Fitting a nanobody to Lawsonella Cas2

A binder for this site on Cas2, a CRISPR-associated endoribonuclease from Lawsonella, faced a mixed chemical problem. An arginine lay among aromatic and aliphatic side chains, with acidic residues and exposed backbone nearby. Covering nonpolar surface is generally favorable, but polar groups that lose their water need new partners.

Target sequence: MSEQKVWSLVMFDVPTKTKTQVRAYTQLHKELLYLGFTHLQHSVYARYVPFVEPIAGIYKCIKAMCPPGGDIRMILISDSQWGKQVRIFNEEEEKPEDPPEQLEIF

Starting nanobody: QVQLVESGGGLVQAGGSLRLSCAASGSIFRINDMGWYRQAPGKERELVAAIELRLGLTYYADSVKGRFTISRDNAKNTVYLQMNSLKPEDTAVYYCAATYTGESYLYWGQGTQVTVSS

Folding the sequences together gives this model.
């Protein structure tokens, strides 16, 4: 068996009209960060996964946090395809996000 | 940045056991996964066992399932590889590795030699 290098992409759309709904949104955001996801943009998160076996457990955890009226999508993208993404920031093309160590080196 | 220090390697007879340790220091709160890779002379480095640290989920290569167990001690920031029923083909340098949140590459320790004699 060989390792499978993938990115787990999670996107959600959840209600935010009531204080209870806003708290649920906030908790989902916090739990995604706790599970090792990086917040890319509005309700879009990604996490590198060097082996695929834990994905089901991670997704079970996220599924349990889906509030009423919520819509969560979770998809695996190969590391190769992730590296081919086109990112446009401030009307210019940019490379994919740098590894956190480069952005977070103290 | 994280520093990984392996220990516990050595020479052992076939059928014997060893326990490897990998102590992590530095920016350890951002580690998502830790694992053990091995590299025998003339071969590519291969993933042997890994643990996803957020939920404690594990992976084992088919060649070591049932014989090796990965575990962690969060109080010591240490991951262990218990290797039982060792075979000569397990002889290799074993490397500890870790991934950070948002990264697709691994940080590596220095390696520890495991030699299994028949």

All structures and binding outcomes described here were computed rather than measured. Numbering is sequential along each chain and follows no antibody convention.

At the start, the binder's Asp33 and Glu52 formed salt bridges with target Arg47. Other residues of the binding loops (CDR1, CDR2 and CDR3) covered the surrounding target surface, including Leu35, Tyr48, Phe51 and Pro54. Each mutant was made from, and compared with, the best design so far, called the baseline.

1. Glu52Tyr + Arg54Leu decreased predicted affinity. In the binder's CDR2, Glu52 had paired with target Arg47 and touched Pro54 and Ile58, while Arg54 had rested against target Leu35 and Gly36. The mutant could not be placed reliably on the target. Loss of the salt bridge was a plausible cause, although the two replacements were not separated.

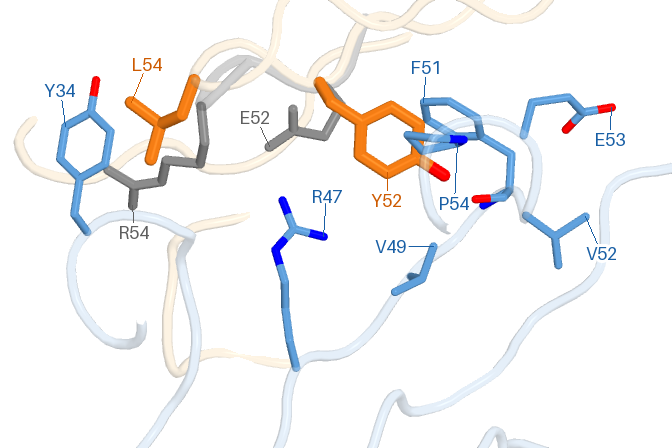
Glu52Tyr + Arg54Leu overlaid on the earlier pose near target Tyr34, Arg47 and Pro54, with old side chains gray, new ones orange and target residues blue. Throughout, dashed lines are the polar contacts of just the one model drawn; a bond that most other predictions lack is treated as absent in the text.

2. Ile28Thr + Arg54Ser scored above the starting design and became the baseline. Position 28, in CDR1, made no persistent contact before or after. Ser54 stayed against target Leu35, gave up Gly36, and met Tyr34 through packing and a backbone hydrogen bond. The binder shifted, bringing its Arg30 onto target Tyr34 with a hydrogen bond to that residue's backbone, while Glu52 lost its packing on target Arg47 but kept the salt bridge. The smaller serine may have allowed a closer approach.

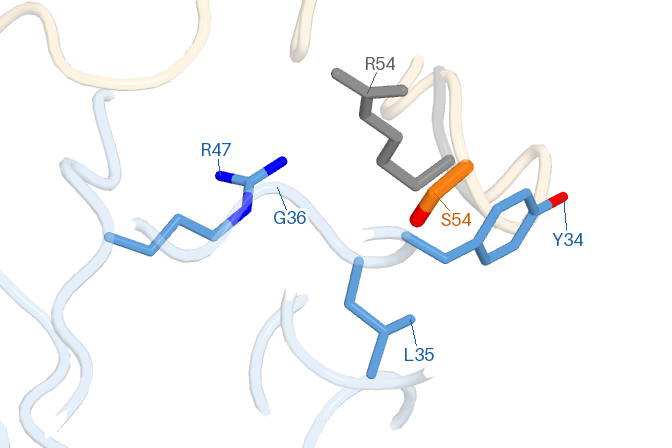
Arg54Ser beside target Tyr34, Leu35, Gly36 and Arg47.

3. Asp33Phe + Leu55Val caused a large decrease in predicted affinity. Asp33, in CDR1, had paired with target Arg47 beside Pro50 and Phe51, and Leu55, in CDR2, had reached a nonpolar patch of target Leu35, Ile58 and Cys61. No dependable binding geometry emerged. Removing the charge, shortening the hydrophobic side chain, or both could have been responsible.

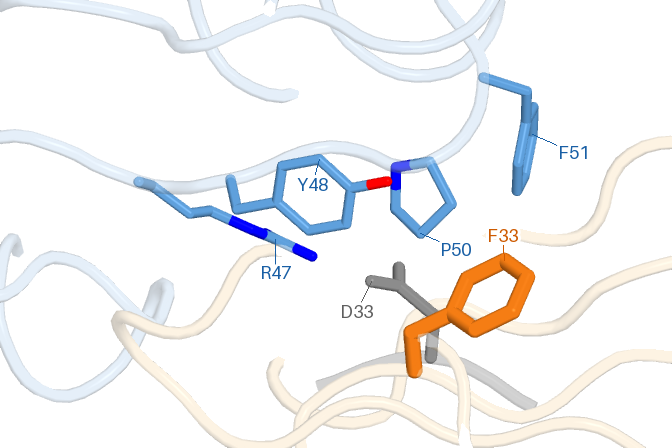
Asp33Phe with target Arg47, Tyr48, Pro50 and Phe51.

4. Leu55Pro + Leu57Asn scored far below the baseline. These CDR2 leucines had covered adjoining parts of the target, Leu55 at Leu35, Ile58 and Cys61, and Leu57 at Pro54 and Gly57. Proline restricts the backbone and asparagine is polar, so the pair probably made a poorer cover, though the mutant's own contacts remained uncertain.

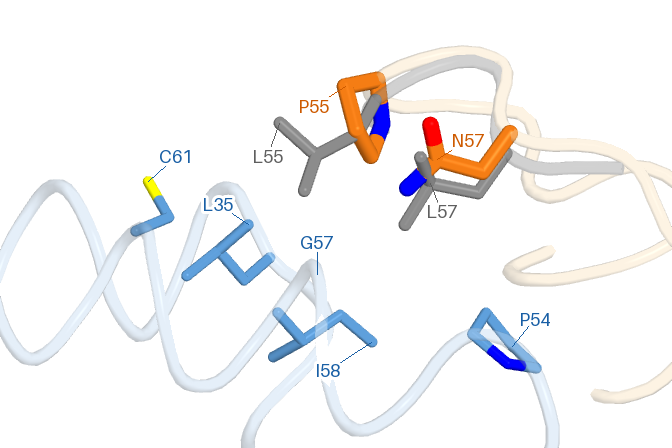
Leu55Pro + Leu57Asn superimposed on the earlier pose, with target Leu35, Pro54, Gly57, Ile58 and Cys61.

5. With Thr101Phe + Ser104Tyr, both in CDR3, predicted affinity decreased. Thr101 had only grazed the target, whereas Phe101 lay against its Leu33, Gly36 and Thr38. Tyr104 kept the serine's contacts with target Trp7 and Tyr48 and added a hydrogen bond to Thr38. Elsewhere, binder Tyr37 took over from Tyr59 against target Phe51. The contacts did not explain the decrease, and showed that touching more of a target need not improve a design.

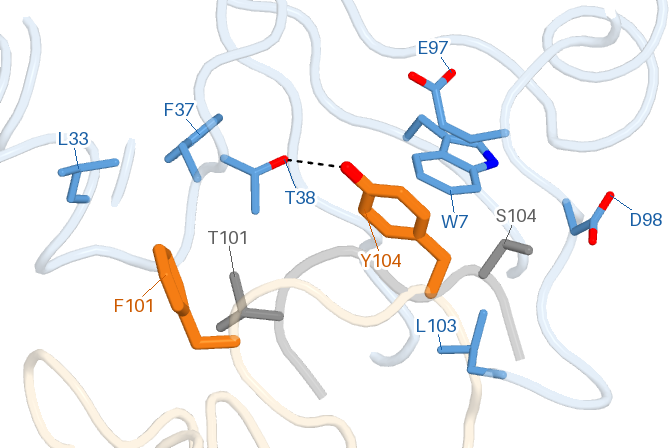
Thr101Phe + Ser104Tyr among target residues including Trp7, Leu33, Phe37 and Thr38.

6. Gly26Met left predicted affinity essentially unchanged and was not kept. Neither residue at this CDR1 position engaged the target steadily, so the added hydrophobic side chain apparently had little to contribute.

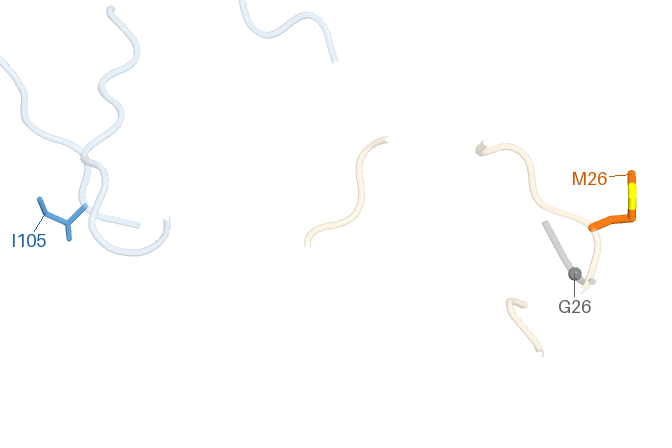
Gly26Met shown with target Ile105.

7. Ile51Val + Glu52Val scored below the baseline. In CDR2, Ile51 had made only glancing contact with target Phe51, but Glu52 had supplied a salt bridge to target Arg47 and packing against Pro54 and Ile58. The mutant had no well-defined placement. As in mutant 1, removal of the acid was the likelier cause, but a second replacement again prevented a firm assignment.

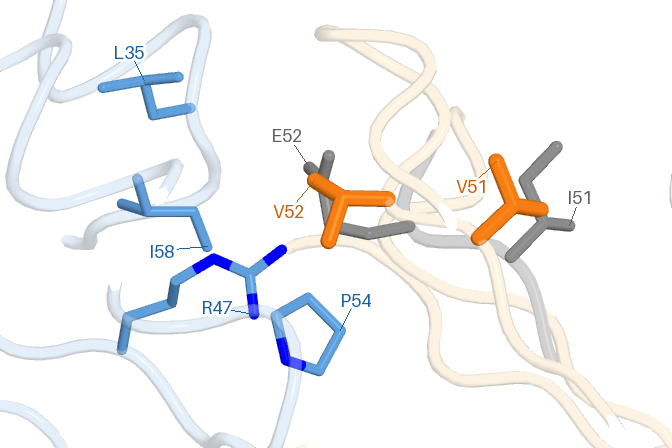
Ile51Val + Glu52Val near target Leu35, Arg47, Pro54 and Ile58.

8. Tyr59Ile + Thr99Ile increased predicted affinity, and both replacements were carried forward. Their partners were unchanged: target Phe51 and Glu53 for position 59 in CDR2, and target Tyr48 and Pro50 for position 99 in CDR3. Binder Tyr37 gained a hydrogen bond to target Glu3, while binder Asp33 lost touch with Phe51. Each isoleucine replaced a hydroxyl-bearing side chain with pure hydrocarbon, which may have suited the target's rings better, but neither could be credited alone.

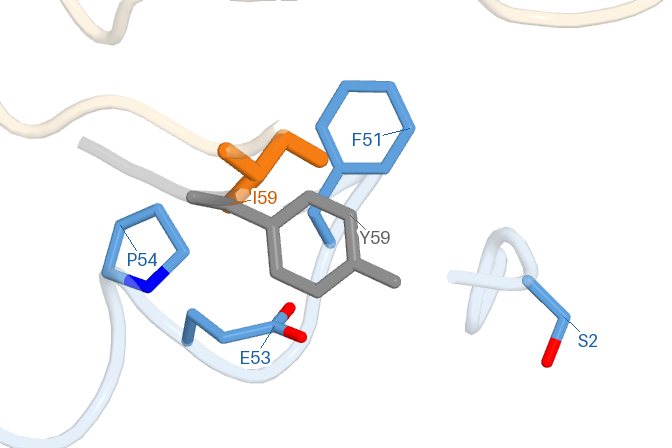
Tyr59Ile with target Ser2, Phe51, Glu53 and Pro54.

9. Ser104Arg scored level with the baseline, which retained serine. The arginine preserved this CDR3 position's contacts with target Trp7 and Tyr48 and reached Asp79 to form a salt bridge. The cost of desolvating and ordering a long, charged side chain may have cancelled the benefit of the new pairing.

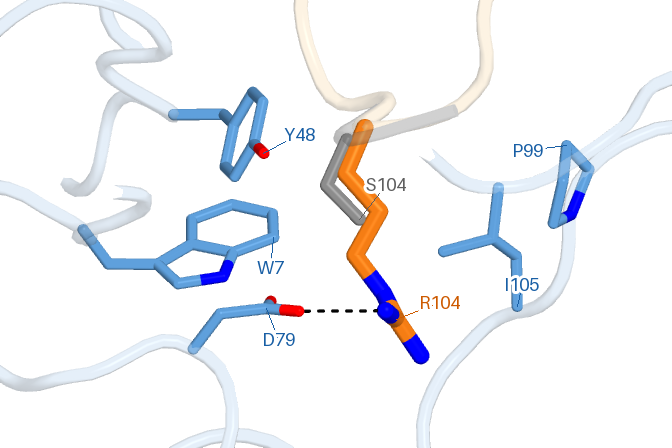
Ser104Arg alongside target Trp7, Tyr48 and Asp79.

10. Ser104Thr sharply decreased predicted affinity. The serine had sat against target Trp7 and Tyr48, and with threonine no credible complex was obtained. Size alone was an unlikely explanation, since arginine had been tolerated and tyrosine had kept those contacts. Threonine, unlike the others, branches next to the backbone, which may have crowded the site or altered the shape of CDR3.

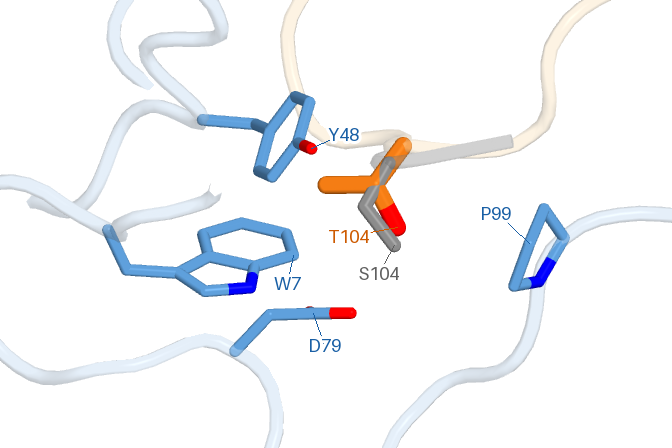
Ser104Thr laid over the earlier pose, with target Trp7, Tyr48, Asp79 and Pro99.

11. Leu57Ile scored above the baseline and was adopted. This CDR2 side chain remained on target Pro54 but exchanged Gly57 for Glu53, and binder Leu55 took up the contact with Gly57. Binder Glu52 regained its packing on target Arg47 and left Ile58, while the hydrogen bond from binder Tyr37 to target Glu3 disappeared. Because leucine and isoleucine are isomers, the gain probably came from shape and from the resulting adjustment of neighbors.

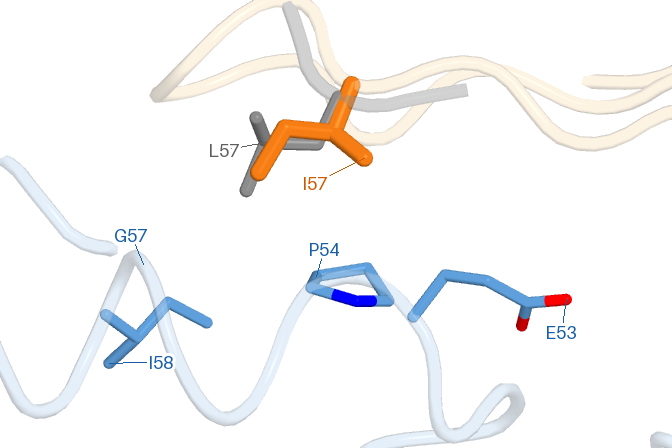
Leu57Ile beside target Glu53, Pro54, Gly57 and Ile58.

12. After Met34Val + Leu106Trp, predicted affinity increased, giving a new baseline. Neither original residue had been in steady contact with Cas2. Trp106, in CDR3, now lay against target Glu3, Pro50 and Phe51 and formed a hydrogen bond with Glu3, while Val34, in CDR1, met the target's terminal Phe106. The pose moved, with binder Ile59 gaining target Met1 and binder Ile57 leaving Glu53. Tryptophan's broad ring and hydrogen-bond donor seemed suited to this mixed surface, although either replacement could have produced the gain.

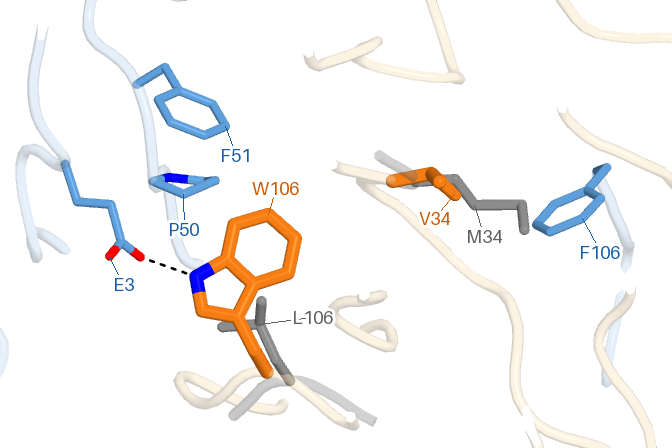
Met34Val + Leu106Trp with target Glu3, Pro50, Phe51 and Phe106.

13. Asn32Glu + Leu55Tyr scored far below the baseline. Asn32, in CDR1, had formed a hydrogen bond to the backbone of target Gly36 and touched Arg47, while binder Leu55 had fitted among target Leu35, Gly57, Ile58 and Cys61. The mutant's position was unresolved. Glutamate cannot donate a hydrogen bond as asparagine does, and tyrosine may have been too bulky for the leucine's place.

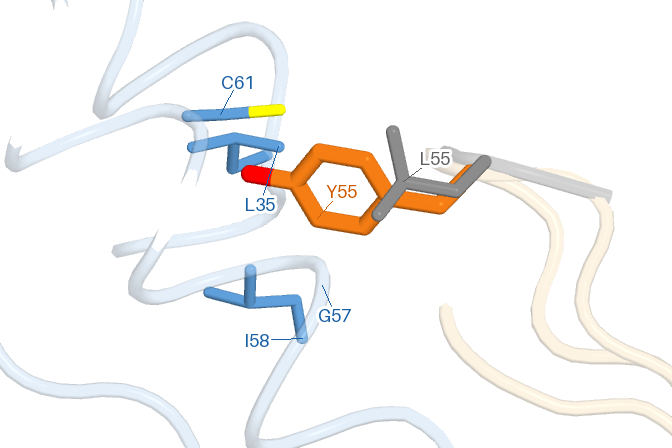
Leu55Tyr overlaid on the earlier pose, with target Leu35, Gly57, Ile58 and Cys61.

14. For Phe29Ser + Ile99Asp, the decrease in predicted affinity was large. Phe29, in CDR1, had merely brushed target Leu103, whereas Ile99, in CDR3, had covered target Tyr48 and Pro50. No trustworthy pose was found. Burying a carboxylate against those rings was probably costly, although loss of the phenylalanine might also have disturbed the binder's own loop.

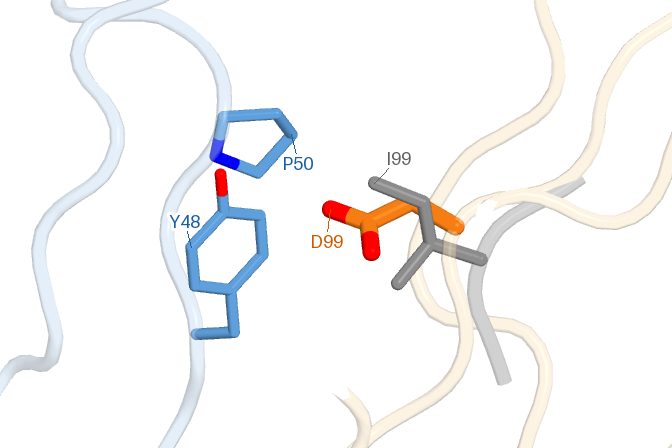
Ile99Asp superimposed on the earlier pose beside target Tyr48 and Pro50.

15. Arg30Asn greatly decreased predicted affinity. This CDR1 arginine had formed hydrogen bonds to the backbone of target Leu33 and Tyr34 and had lain against Tyr34 and Glu104. The mutant could not be positioned with confidence, and here the effect belonged to a single replacement. Asparagine also donates hydrogen bonds, but presumably lacked the necessary reach or positive charge.

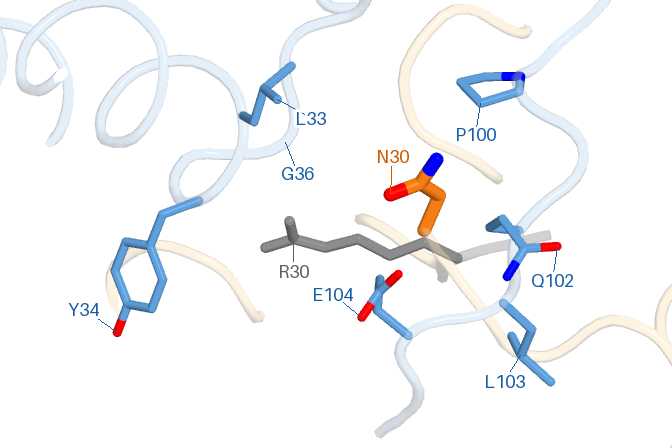
Arg30Asn placed on the earlier pose, with target residues including Leu33, Tyr34 and Glu104.

16. Glu103Gln made no appreciable difference to predicted affinity and was not carried forward. Both side chains at this CDR3 position rested on target Pro99, and in the mutant binder Phe29 also touched target Gln102. The negative charge therefore appeared unimportant to this contact.

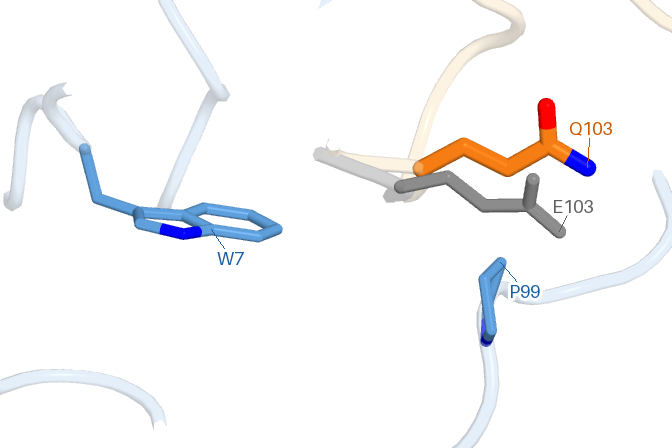
Glu103Gln near target Trp7 and Pro99.

17. Asp33Arg + Leu55Gln scored far below the baseline. Binder Asp33 had paired with target Arg47 and touched Pro50, so reversing its charge would be expected to turn attraction into repulsion. At binder position 55, glutamine offered a polar amide to the nonpolar patch around target Leu35 and Ile58. With no reliable model of the complex, both explanations remained inferences.

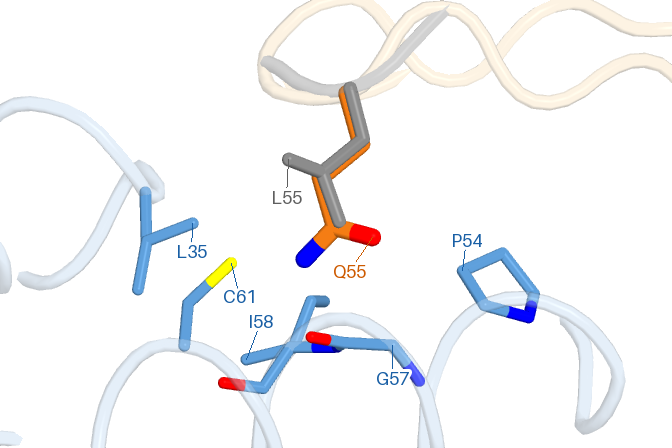
Leu55Gln laid over the earlier pose, with target Leu35, Pro54, Gly57, Ile58 and Cys61.

18. Asp33Glu + Glu52Asn produced a steep decrease in predicted affinity. Both original binder residues had formed salt bridges with target Arg47, with Asp33 also touching target Pro50 and Glu52 touching Pro54. One acid was now longer and the other replaced by a neutral amide, and no convincing bound arrangement resulted. Keeping a negative charge somewhere near the arginine was apparently not enough.

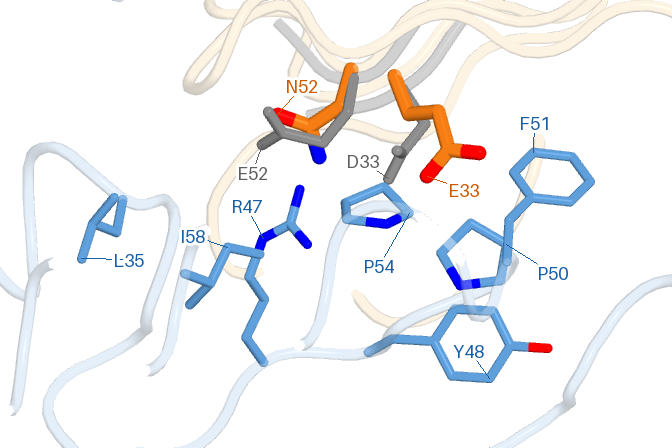
Asp33Glu + Glu52Asn overlaid on the earlier pose, with target residues including Arg47, Pro50 and Pro54.

The best design overall was mutant 12, which carried Ile28Thr + Met34Val + Arg54Ser + Leu57Ile + Tyr59Ile + Thr99Ile + Leu106Trp. It scored far above the starting nanobody, and its interface was predicted with confidence.

Final nanobody: QVQLVESGGGLVQAGGSLRLSCAASGSTFRINDVGWYRQAPGKERELVAAIELSLGITIYADSVKGRFTISRDNAKNTVYLQMNSLKPEDTAVYYCAAIYTGESYWYWGQGTQVTVSS

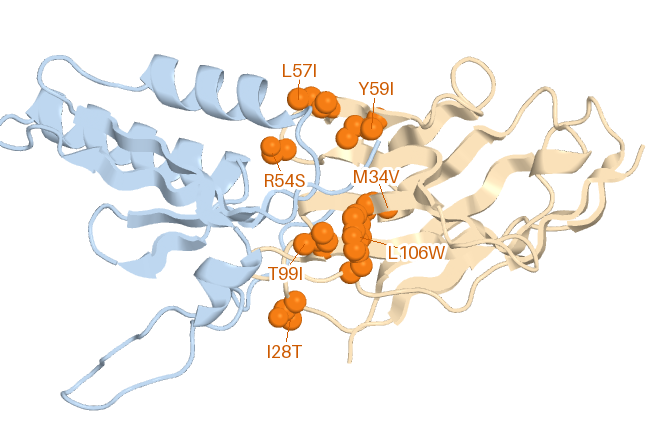
The whole final complex, with the target pale blue, the binder pale orange and side chains that differ from the start as orange spheres.

The predictions favored a binder that met target Arg47 with both Asp33 and Glu52, and that bonded to the target backbone from Leu33 to Gly36 through Arg30, Asn32 and a small residue, serine, at position 54. Around these polar contacts they favored closely fitted hydrocarbon: Leu55 among target Leu35, Ile58 and Cys61, Ile57 on target Pro54, Ile59 on target Phe51, and Ile99 on target Tyr48 and Pro50. Binder Trp106 extended the interface to target Glu3, and Val34 met the target's terminal residue. The evidence was most direct for Arg30, Ile57 and Ser104, which were tested by single replacements, while the other preferences rested on pairs.

The predictions argued against removing or reversing the acids facing target Arg47, shortening binder Arg30 to asparagine, and placing branched threonine at binder position 104. Mutants that replaced Leu55, or put asparagine at 57 or aspartate at 99, also fared poorly. Extra aromatic bulk at binder positions 101 and 104 together lowered predicted affinity, and an added salt bridge to target Asp79 did not raise it, so the predictions favored matching each side chain's shape and polarity to its site over simply adding contacts.